Student: What surface does this minibinder cover on its target, an NAD-binding protein from Nocardia?

Target: MCTDIVHFGEVGAGASYKLIQNLLGSIQIAATAEALRTAELAGLDLNVVADTLSKGGAASPTVIRMCREMVEGTHDRDIAFTAALRLKDTRIGVELADAVGTPAALGHAARTVFEQLVAAGHGELSETKIIDLLRD

Starting binder: SSFSAAEEEQAQLFIDLLASLEPDEDLAFFLKNPKAREYFERLFDRIKNTSGLYDSLSPEQKEIFDRNKAVLDSA

Modelled complex:
């Protein structure tokens, strides 16, 4: 059988890979927001923390982008992805995980936080707004 | 009869998942996994058998549903 599976796992064409990539992205965004907020509330210099995380073993293109954008904190300008679009992608990714039997605890947690963000009326703001929700 | 907001939300999410898949490649591949097959069967049945739910889908959503259902039925 010929398939265009790019990696391990017998999922089909690149459309399925994109769903998995989006799910991982949403988890990274939520995790980065949580890490930055925790550092801020612990009294650390957020610019130093973001810079250090961007150069360390936790870095990825997504983490680096989030570190820059969440510290800048301008969630209403130059929006790469809205909170509403991120929520949609996260829901689809979690639905795929459910379909194949992954107990996607992290995906569900990310979904829940993005759901709270949209329910609070911030669906048209940047996905980065999620960091502000984590104060309360 | 009618369906709840929760049933409609689940149906819309399932359709969005199907729309993200290639029926003859992605879905056909997933159906080789027995757990995935049970999941897809359950969701197709729920939408088909809940009064009014299938009829509430847009023409485009019905097409997505129908072509993926055909893959399920033939697998």
């Amino acid at each position: 059988m010929c398939t265009d599976i790019v990696h391990f796992g017998e999922v089909g064409a690149g459309a399925s890979y994109k769903l998995i990539q989006n799910l991982l992205g949403s988890i990274q965004i939520a995790a980065t927001a949580e890490a930055l907020r925790t550092a801020e509330l612990a009294g650390l210099d957020l610019n130093v923390v973001a810079d250090t995380l961007s150069k360390g073993g936790a870095a990825s293109p997504t983490v680096i982008r989030m570190c820059r954008e969440m510290v800048e904190g301008t969630h209403d300008r130059d929006i790469a992805f809205t909170a509403a679009l991120r929520l949609k992608d996260t829901r689809i990714g979690v639905e795929l995980a459910d379909a194949v039997g992954t107990p996607a605890a992290l995906g569900h947690a990310a979904r829940t936080v993005f759901e709270q963000l949209v329910a609070a009326g911030h669906g048209e703001l940047s996905e980065t707004k999620i960091i502000d929700l984590l104060r309360d | 009869s009618s369906f709840s907001a929760a049933e409609e939300e689940q149906a819309q999410l399932f359709i969005d998942l199907l729309a993200s898949l290639e029926p003859d490649e992605d879905l056909a591949f997933f159906l080789k996994n027995p757990k995935a097959r049970e999941y897809f069967e359950r969701l197709f049945d729920r939408i088909k058998n809940t009064s009014g739910l299938y009829d509430s889908l847009s023409p485009e959503q019905k097409e997505i549903f129908d072509r993926n259902k055909a893959v399920l039925d033939s697998a």

Tutor: A mostly helical patch. The target's Leu19, Ile92, Leu96, Ala99 and Val100 offer nonpolar surface, alongside its polar Ser16 and charged Arg91 and Glu95. The binder rests Leu13, Leu17, Phe30 and Phe40 on this patch, while its Gln10 and Tyr39 hydrogen-bond to target Glu95. All structures and shifts in binding here are computed, not measured.

Student: What do arginine in place of the binder's Leu13, tyrosine in place of Phe30 and serine in place of Ala36 do to the strength of the complex?

Tutor: They weaken it in the prediction, so the starting binder remains the current lead. Leu13 lies against target Arg91, Ile92 and Glu95, and Phe30 against target Ser16, Leu96 and Val100. More polar side chains may spoil that packing, but the variant cannot be placed reliably, and no single change can be blamed.

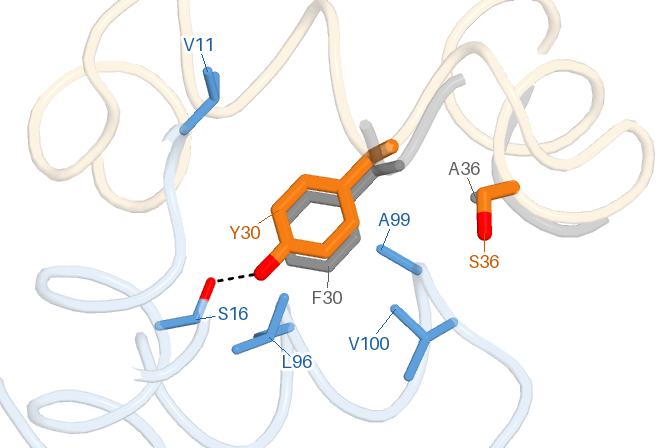
Tyrosine in place of Phe30 and serine in place of Ala36, old side chains gray and new ones orange, with target Ser16, Leu96, Ala99 and Val100 in blue. Throughout, dashed lines are the polar contacts of just the one model drawn; the text goes by what most predictions agree on, which may be fewer bonds.

Student: Does phenylalanine in place of Tyr39 compromise binding?

Tutor: No, it is predicted to match the current lead, which stays. Removing the hydroxyl costs a hydrogen bond to target Glu95, but the ring still meets target Glu95 and Ala99, and now Asp98. The backbone of binder Phe14 also gains a bond to that glutamate, perhaps compensating.

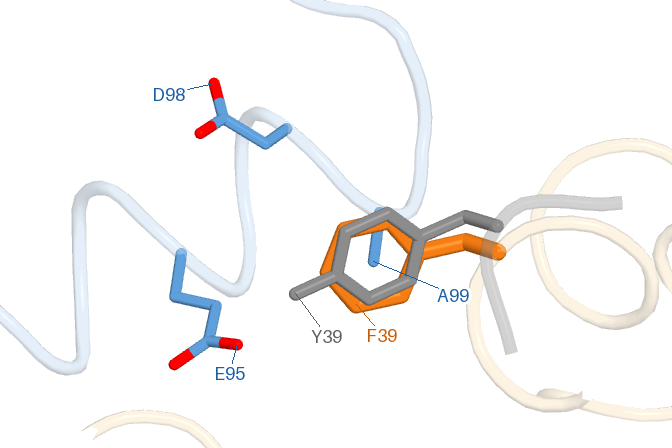
Phenylalanine in place of Tyr39, with target Glu95, Asp98 and Ala99.

Student: Does the variant with isoleucine in place of Phe29 bind more tightly?

Tutor: Yes, it is predicted to, and it becomes the current lead. Phe29 touches target Glu10, whereas isoleucine has no steady partner. The benefit may be indirect, since binder Asn33 gains a hydrogen bond to the backbone of target Val100.

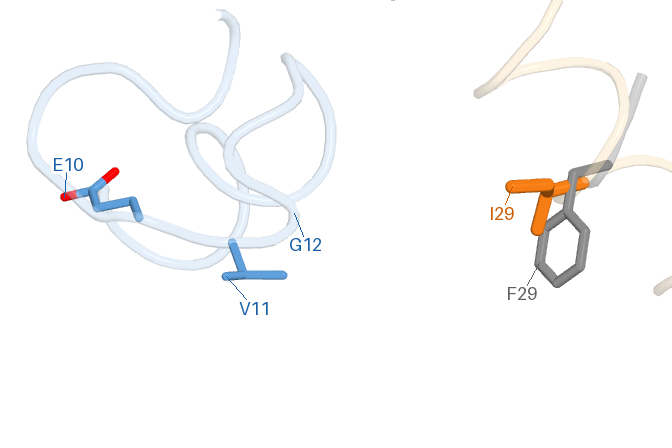
Isoleucine in place of Phe29, with target Glu10, Val11 and Gly12.

Student: What do phenylalanine in place of Leu21, phenylalanine in place of Tyr39 and tyrosine in place of Phe44 do to the complex?

Tutor: They greatly weaken predicted binding and are dropped. In the current lead, Leu21 only grazes target Ala15, Ser16 and Leu19, and Phe44 has no steady target contact. The change at 39 is tolerated alone in the starting binder, so suspicion falls on the other two or the combination, though there is no dependable pose to inspect.

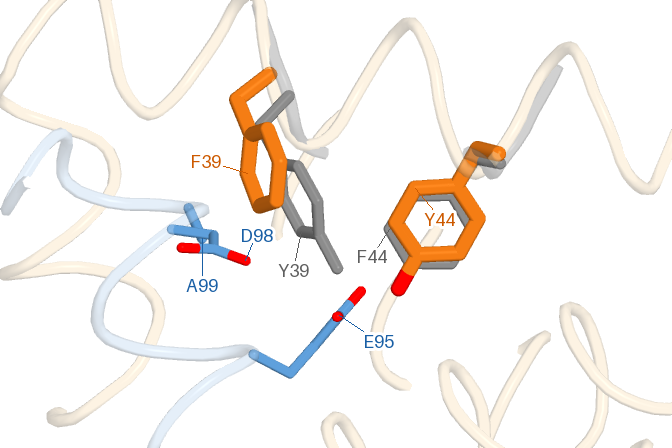
Phenylalanine in place of Tyr39 and tyrosine in place of Phe44, overlaid on the earlier pose, with target Glu95, Asp98 and Ala99.

Student: Does alanine in place of Ser20 compromise binding?

Tutor: No, computed binding is about level, and the current lead keeps serine. Both small side chains sit against target Leu19, suggesting the hydroxyl is dispensable. New contacts from binder Glu25 to target Val11 and Gly12 bring no evident benefit.

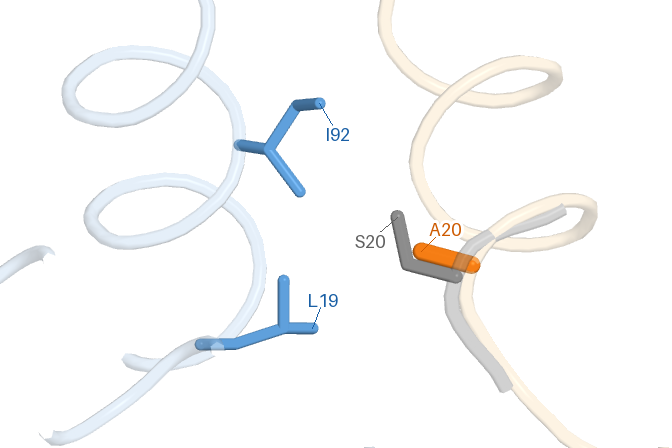
Alanine in place of Ser20, with target Leu19 and Ile92.

Student: Is binding tighter with threonine in place of Glu25 and alanine in place of Leu27?

Tutor: No, it is predicted to be weaker, so neither is kept. Neither original residue steadily touches the target, and the variant's placement is uncertain, so contacts don't explain this. Shortening Leu27 might remove support within the binder.

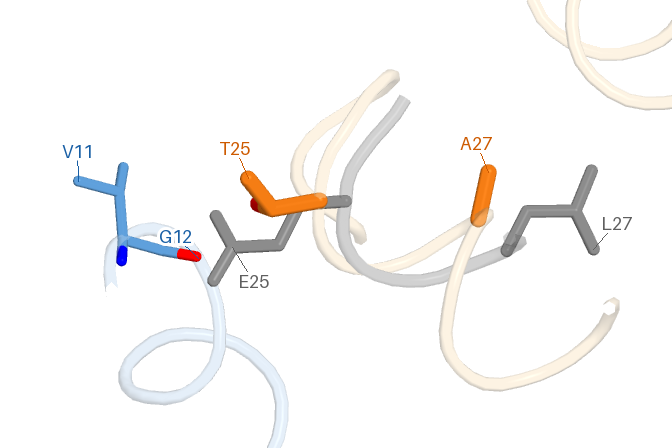
Threonine in place of Glu25 and alanine in place of Leu27, with target Val11 and Gly12.

Student: What does glycine in place of Glu25 do to the strength of the complex?

Tutor: Nothing notable in the prediction, and the current lead stands. This loop position now brushes target Val11, Gly12 and Ala13, and binder Asp26 gains a hydrogen bond to the backbone of target Gly14. Binder Phe30 loses touch with target Ser16, so gains and losses may cancel.

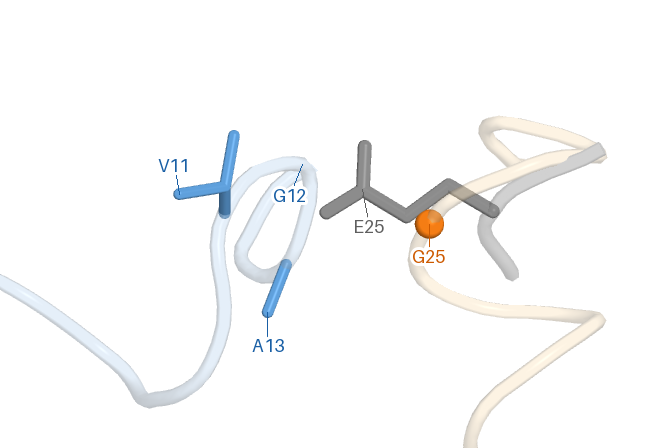
Glycine in place of Glu25, with target Val11, Gly12 and Ala13.

Student: Does valine in place of Phe30 compromise binding?

Tutor: No, it is expected to match the current lead, without replacing it. The ring rests on target Ser16 and Leu96, while valine only skims target Ser16 and Val100. Other contacts may make up for it: binder Asp26 meets target Ala13 and Ala15, and binder Ala36 forms a backbone-to-backbone hydrogen bond with target Ala99.

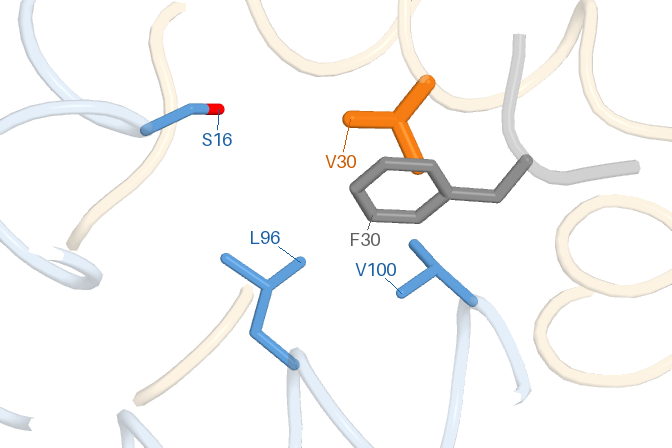
Valine in place of Phe30, with target Ser16, Leu96 and Val100.

Student: Does the variant with arginine in place of Gln10 and phenylalanine in place of Leu21 bind more tightly?

Tutor: No, modelled binding is weaker, and it is set aside. Arginine turns a hydrogen bond with target Glu95 into a salt bridge, while phenylalanine loses leucine's light contact with target Ala15, Ser16 and Leu19. Both variants carrying Phe21 fare poorly, hinting that the ring fits badly, but neither isolates it.

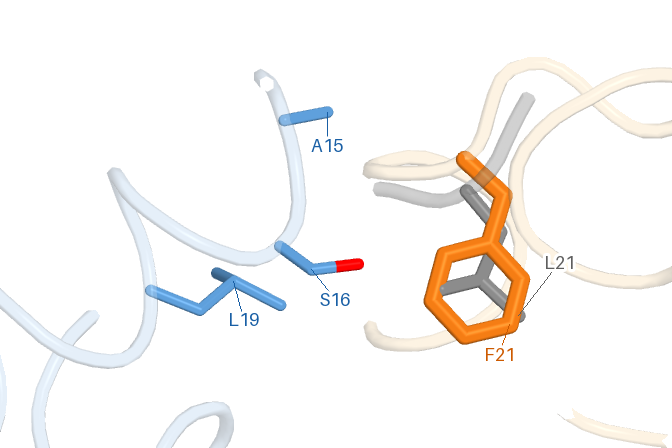
Phenylalanine in place of Leu21, with target Ala15, Ser16 and Leu19.

Student: What does lysine in place of Phe30 do to the complex?

Tutor: It sharply weakens predicted binding and is discarded. No trustworthy pose emerges. Since valine is tolerated, losing the ring is an unlikely explanation; more probably, a charge is costly beside the target's nonpolar Leu96.

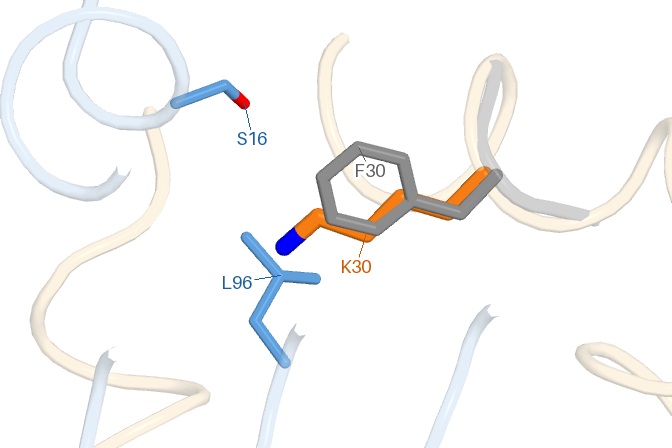
Lysine in place of Phe30, overlaid on the earlier pose, with target Ser16 and Leu96.

Student: Does lysine in place of Leu43 compromise binding?

Tutor: No, it's a predicted improvement, and it joins Ile29 in the current lead. Leucine makes no lasting target contact, but the long, positive lysine forms a salt bridge with target Glu95. That apparently outweighs losing binder Gln10's bond to the same glutamate and binder Lys35's contact with target Gly101.

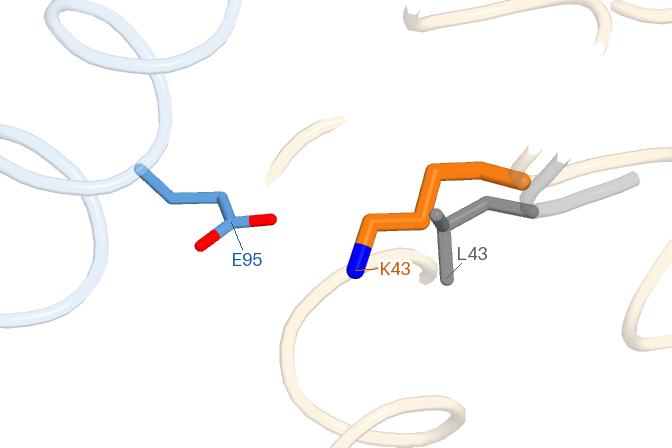
Lysine in place of Leu43, with target Glu95.

Student: Is binding tighter with tyrosine in place of Leu13 and tryptophan in place of Tyr39?

Tutor: No, it is computed to be far weaker, and the current lead holds. Both original residues lie against target Glu95, with Tyr39 hydrogen-bonding to it. Two bulkier side chains could crowd that area, although the variant's geometry is too uncertain to confirm it.

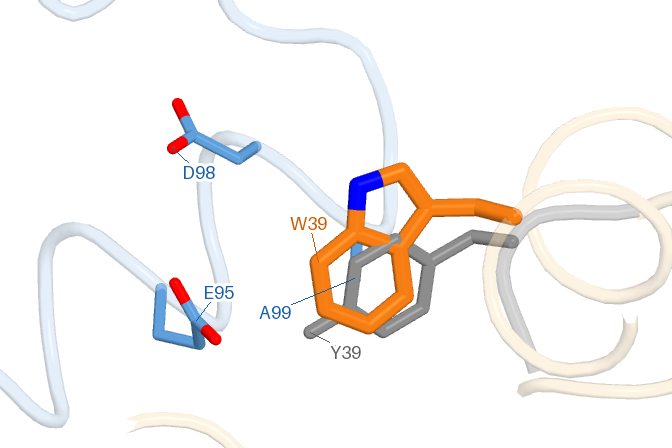
Tryptophan in place of Tyr39, with target Glu95, Asp98 and Ala99.

Student: What do arginine in place of Leu13, isoleucine in place of Ala36 and threonine in place of Lys43 do to binding?

Tutor: They weaken it severely in the prediction, and none is retained. With no reliable pose, the reasons are conjecture. Threonine cannot keep the salt bridge to target Glu95, arginine may repel target Arg91, and isoleucine may be too large where alanine just reaches target Ala99 and Val100.

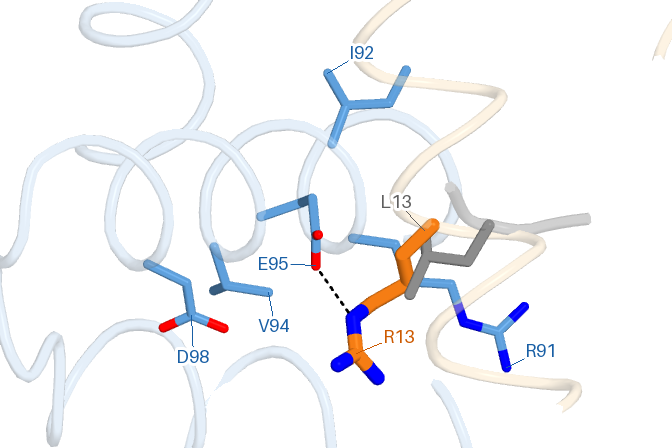
Arginine in place of Leu13, with target Arg91, Ile92 and Glu95.

Student: Does glutamate in place of Leu17 compromise binding?

Tutor: Yes, the predicted loss is large, so leucine stays. Leu17 nestles against target Glu95 and Leu96. Glutamate would put a negative charge beside both another acid and a nonpolar side chain, plausibly why the variant finds no convincing placement.

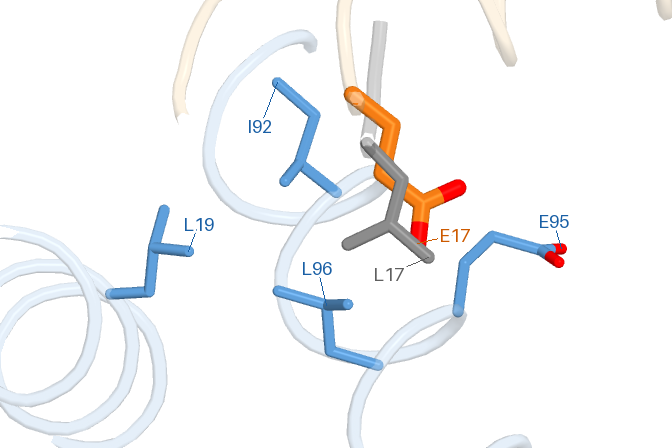
Glutamate in place of Leu17, with target Leu19, Ile92, Glu95 and Leu96.

Student: Does the variant with threonine in place of Leu13, glycine in place of Asp24 and histidine in place of Tyr39 bind more tightly?

Tutor: Yes, it is predicted to, and all three enter the current lead. Threonine still touches target Arg91 and Glu95, while binder Leu17 takes over the contact with target Ile92. Histidine preserves the hydrogen bond to target Glu95 and lies against target Asp98 and Ala99. Glycine grazes target Val11, Gly12 and Ala15, where aspartate has no steady contact. Binder Asn33 loses its bond to target Val100, and binder Phe30 its contact with target Ser16. Smaller side chains may fit better overall, but the credit cannot be divided.

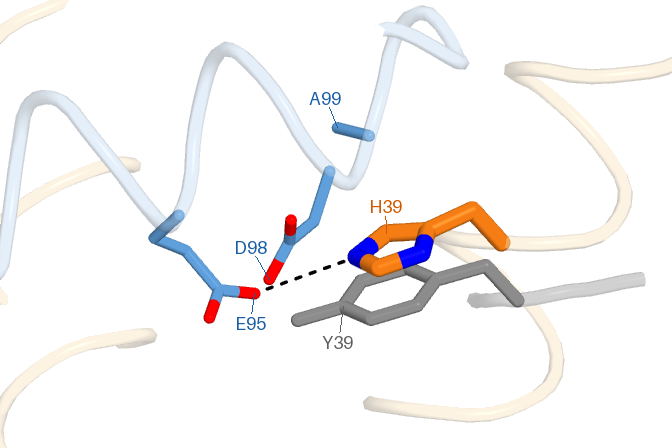
Histidine in place of Tyr39, with target Glu95, Asp98 and Ala99.

Student: What do phenylalanine in place of Ile29 and isoleucine in place of Phe30 do to the complex?

Tutor: They strengthen it in the prediction, and this becomes the current lead. Ile29 skims target Glu10, while the restored phenylalanine has no steady partner. Position 30 trades packing against target Leu96 for light contact with target Ser16, Leu96 and Val100. Elsewhere, binder Asp26 meets target Ala15, and target Val100 gains a contact from binder Ala36 and recovers its backbone bond to binder Asn33. A smaller residue at 30 may let its neighbours settle closer, though neither change is isolated.

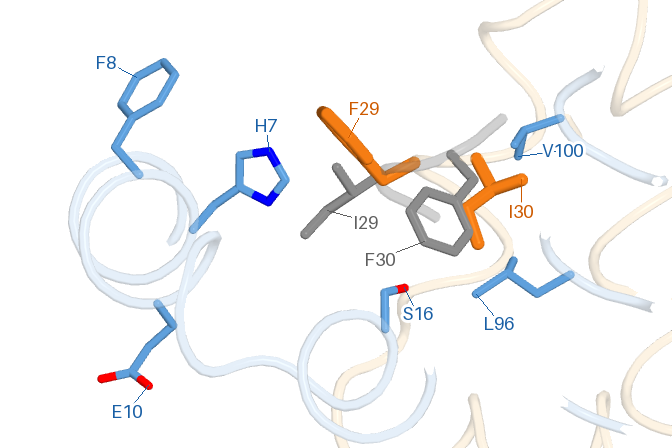
Phenylalanine in place of Ile29 and isoleucine in place of Phe30, with target Glu10, Ser16, Leu96 and Val100.

Student: Do lysine in place of Glu9 and leucine in place of Phe29 compromise binding?

Tutor: Yes, predicted binding falls steeply, and both are rejected. Glu9 forms a salt bridge with target Arg91, which lysine would be expected to repel. Phe29 has no consistent target contact, making the charge reversal the likelier cause, but the changes come together and the pose is unresolved.

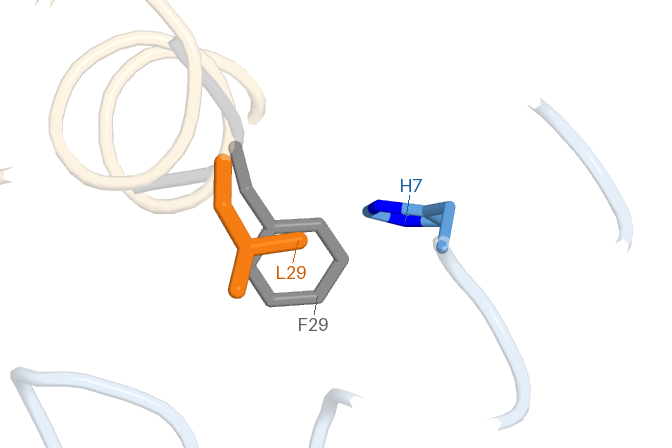
Leucine in place of Phe29, overlaid on the earlier pose, with target His7.

Student: Which design comes out best overall?

Tutor: The current lead, with threonine in place of Leu13, glycine in place of Asp24, isoleucine in place of Phe30, histidine in place of Tyr39 and lysine in place of Leu43. Position 29 is back to phenylalanine. It is predicted to bind far better than the start, with a confidently modelled interface.

Its sequence: SSFSAAEEEQAQTFIDLLASLEPGEDLAFILKNPKAREHFERKFDRIKNTSGLYDSLSPEQKEIFDRNKAVLDSA

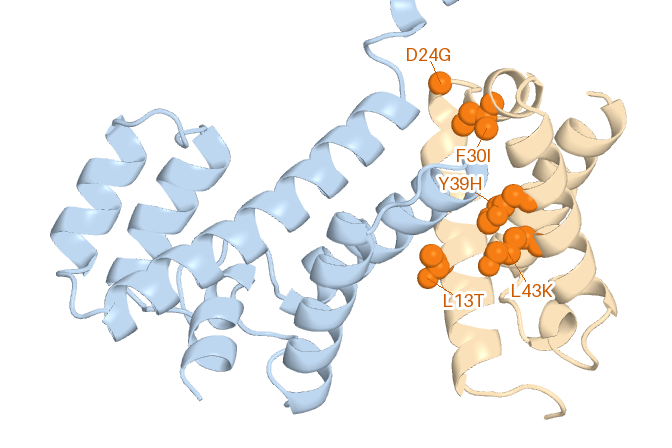
The whole final complex, target pale blue and binder pale orange, with side chains that differ from the start as orange spheres.

Student: So what does this target want from a binder?

Tutor: The predictions favor a nonpolar centre with well-matched polar partners around it. Binder Leu17 covers target Ile92 and Leu96, binder Ser20 and Leu21 meet target Leu19, and binder Phe40 rests on target Ala99. Target Glu95 suits a lysine at binder position 43 and a ring at 39, where histidine also supplies a hydrogen bond. Target Arg91 pairs with an acid at binder position 9. The binder's Asp26, Asn33 and Ala36 add hydrogen bonds to the target's backbone.

They also favor modest, uncharged side chains at binder positions 13 and 30, although threonine and isoleucine each arrive with other changes. The clearest things to avoid are glutamate at 17 and lysine at 30. Less certainly, because the evidence comes from combined changes, the predictions disfavor lysine at 9, arginine at 13, and extra bulk at 13, 21, 36 or 39.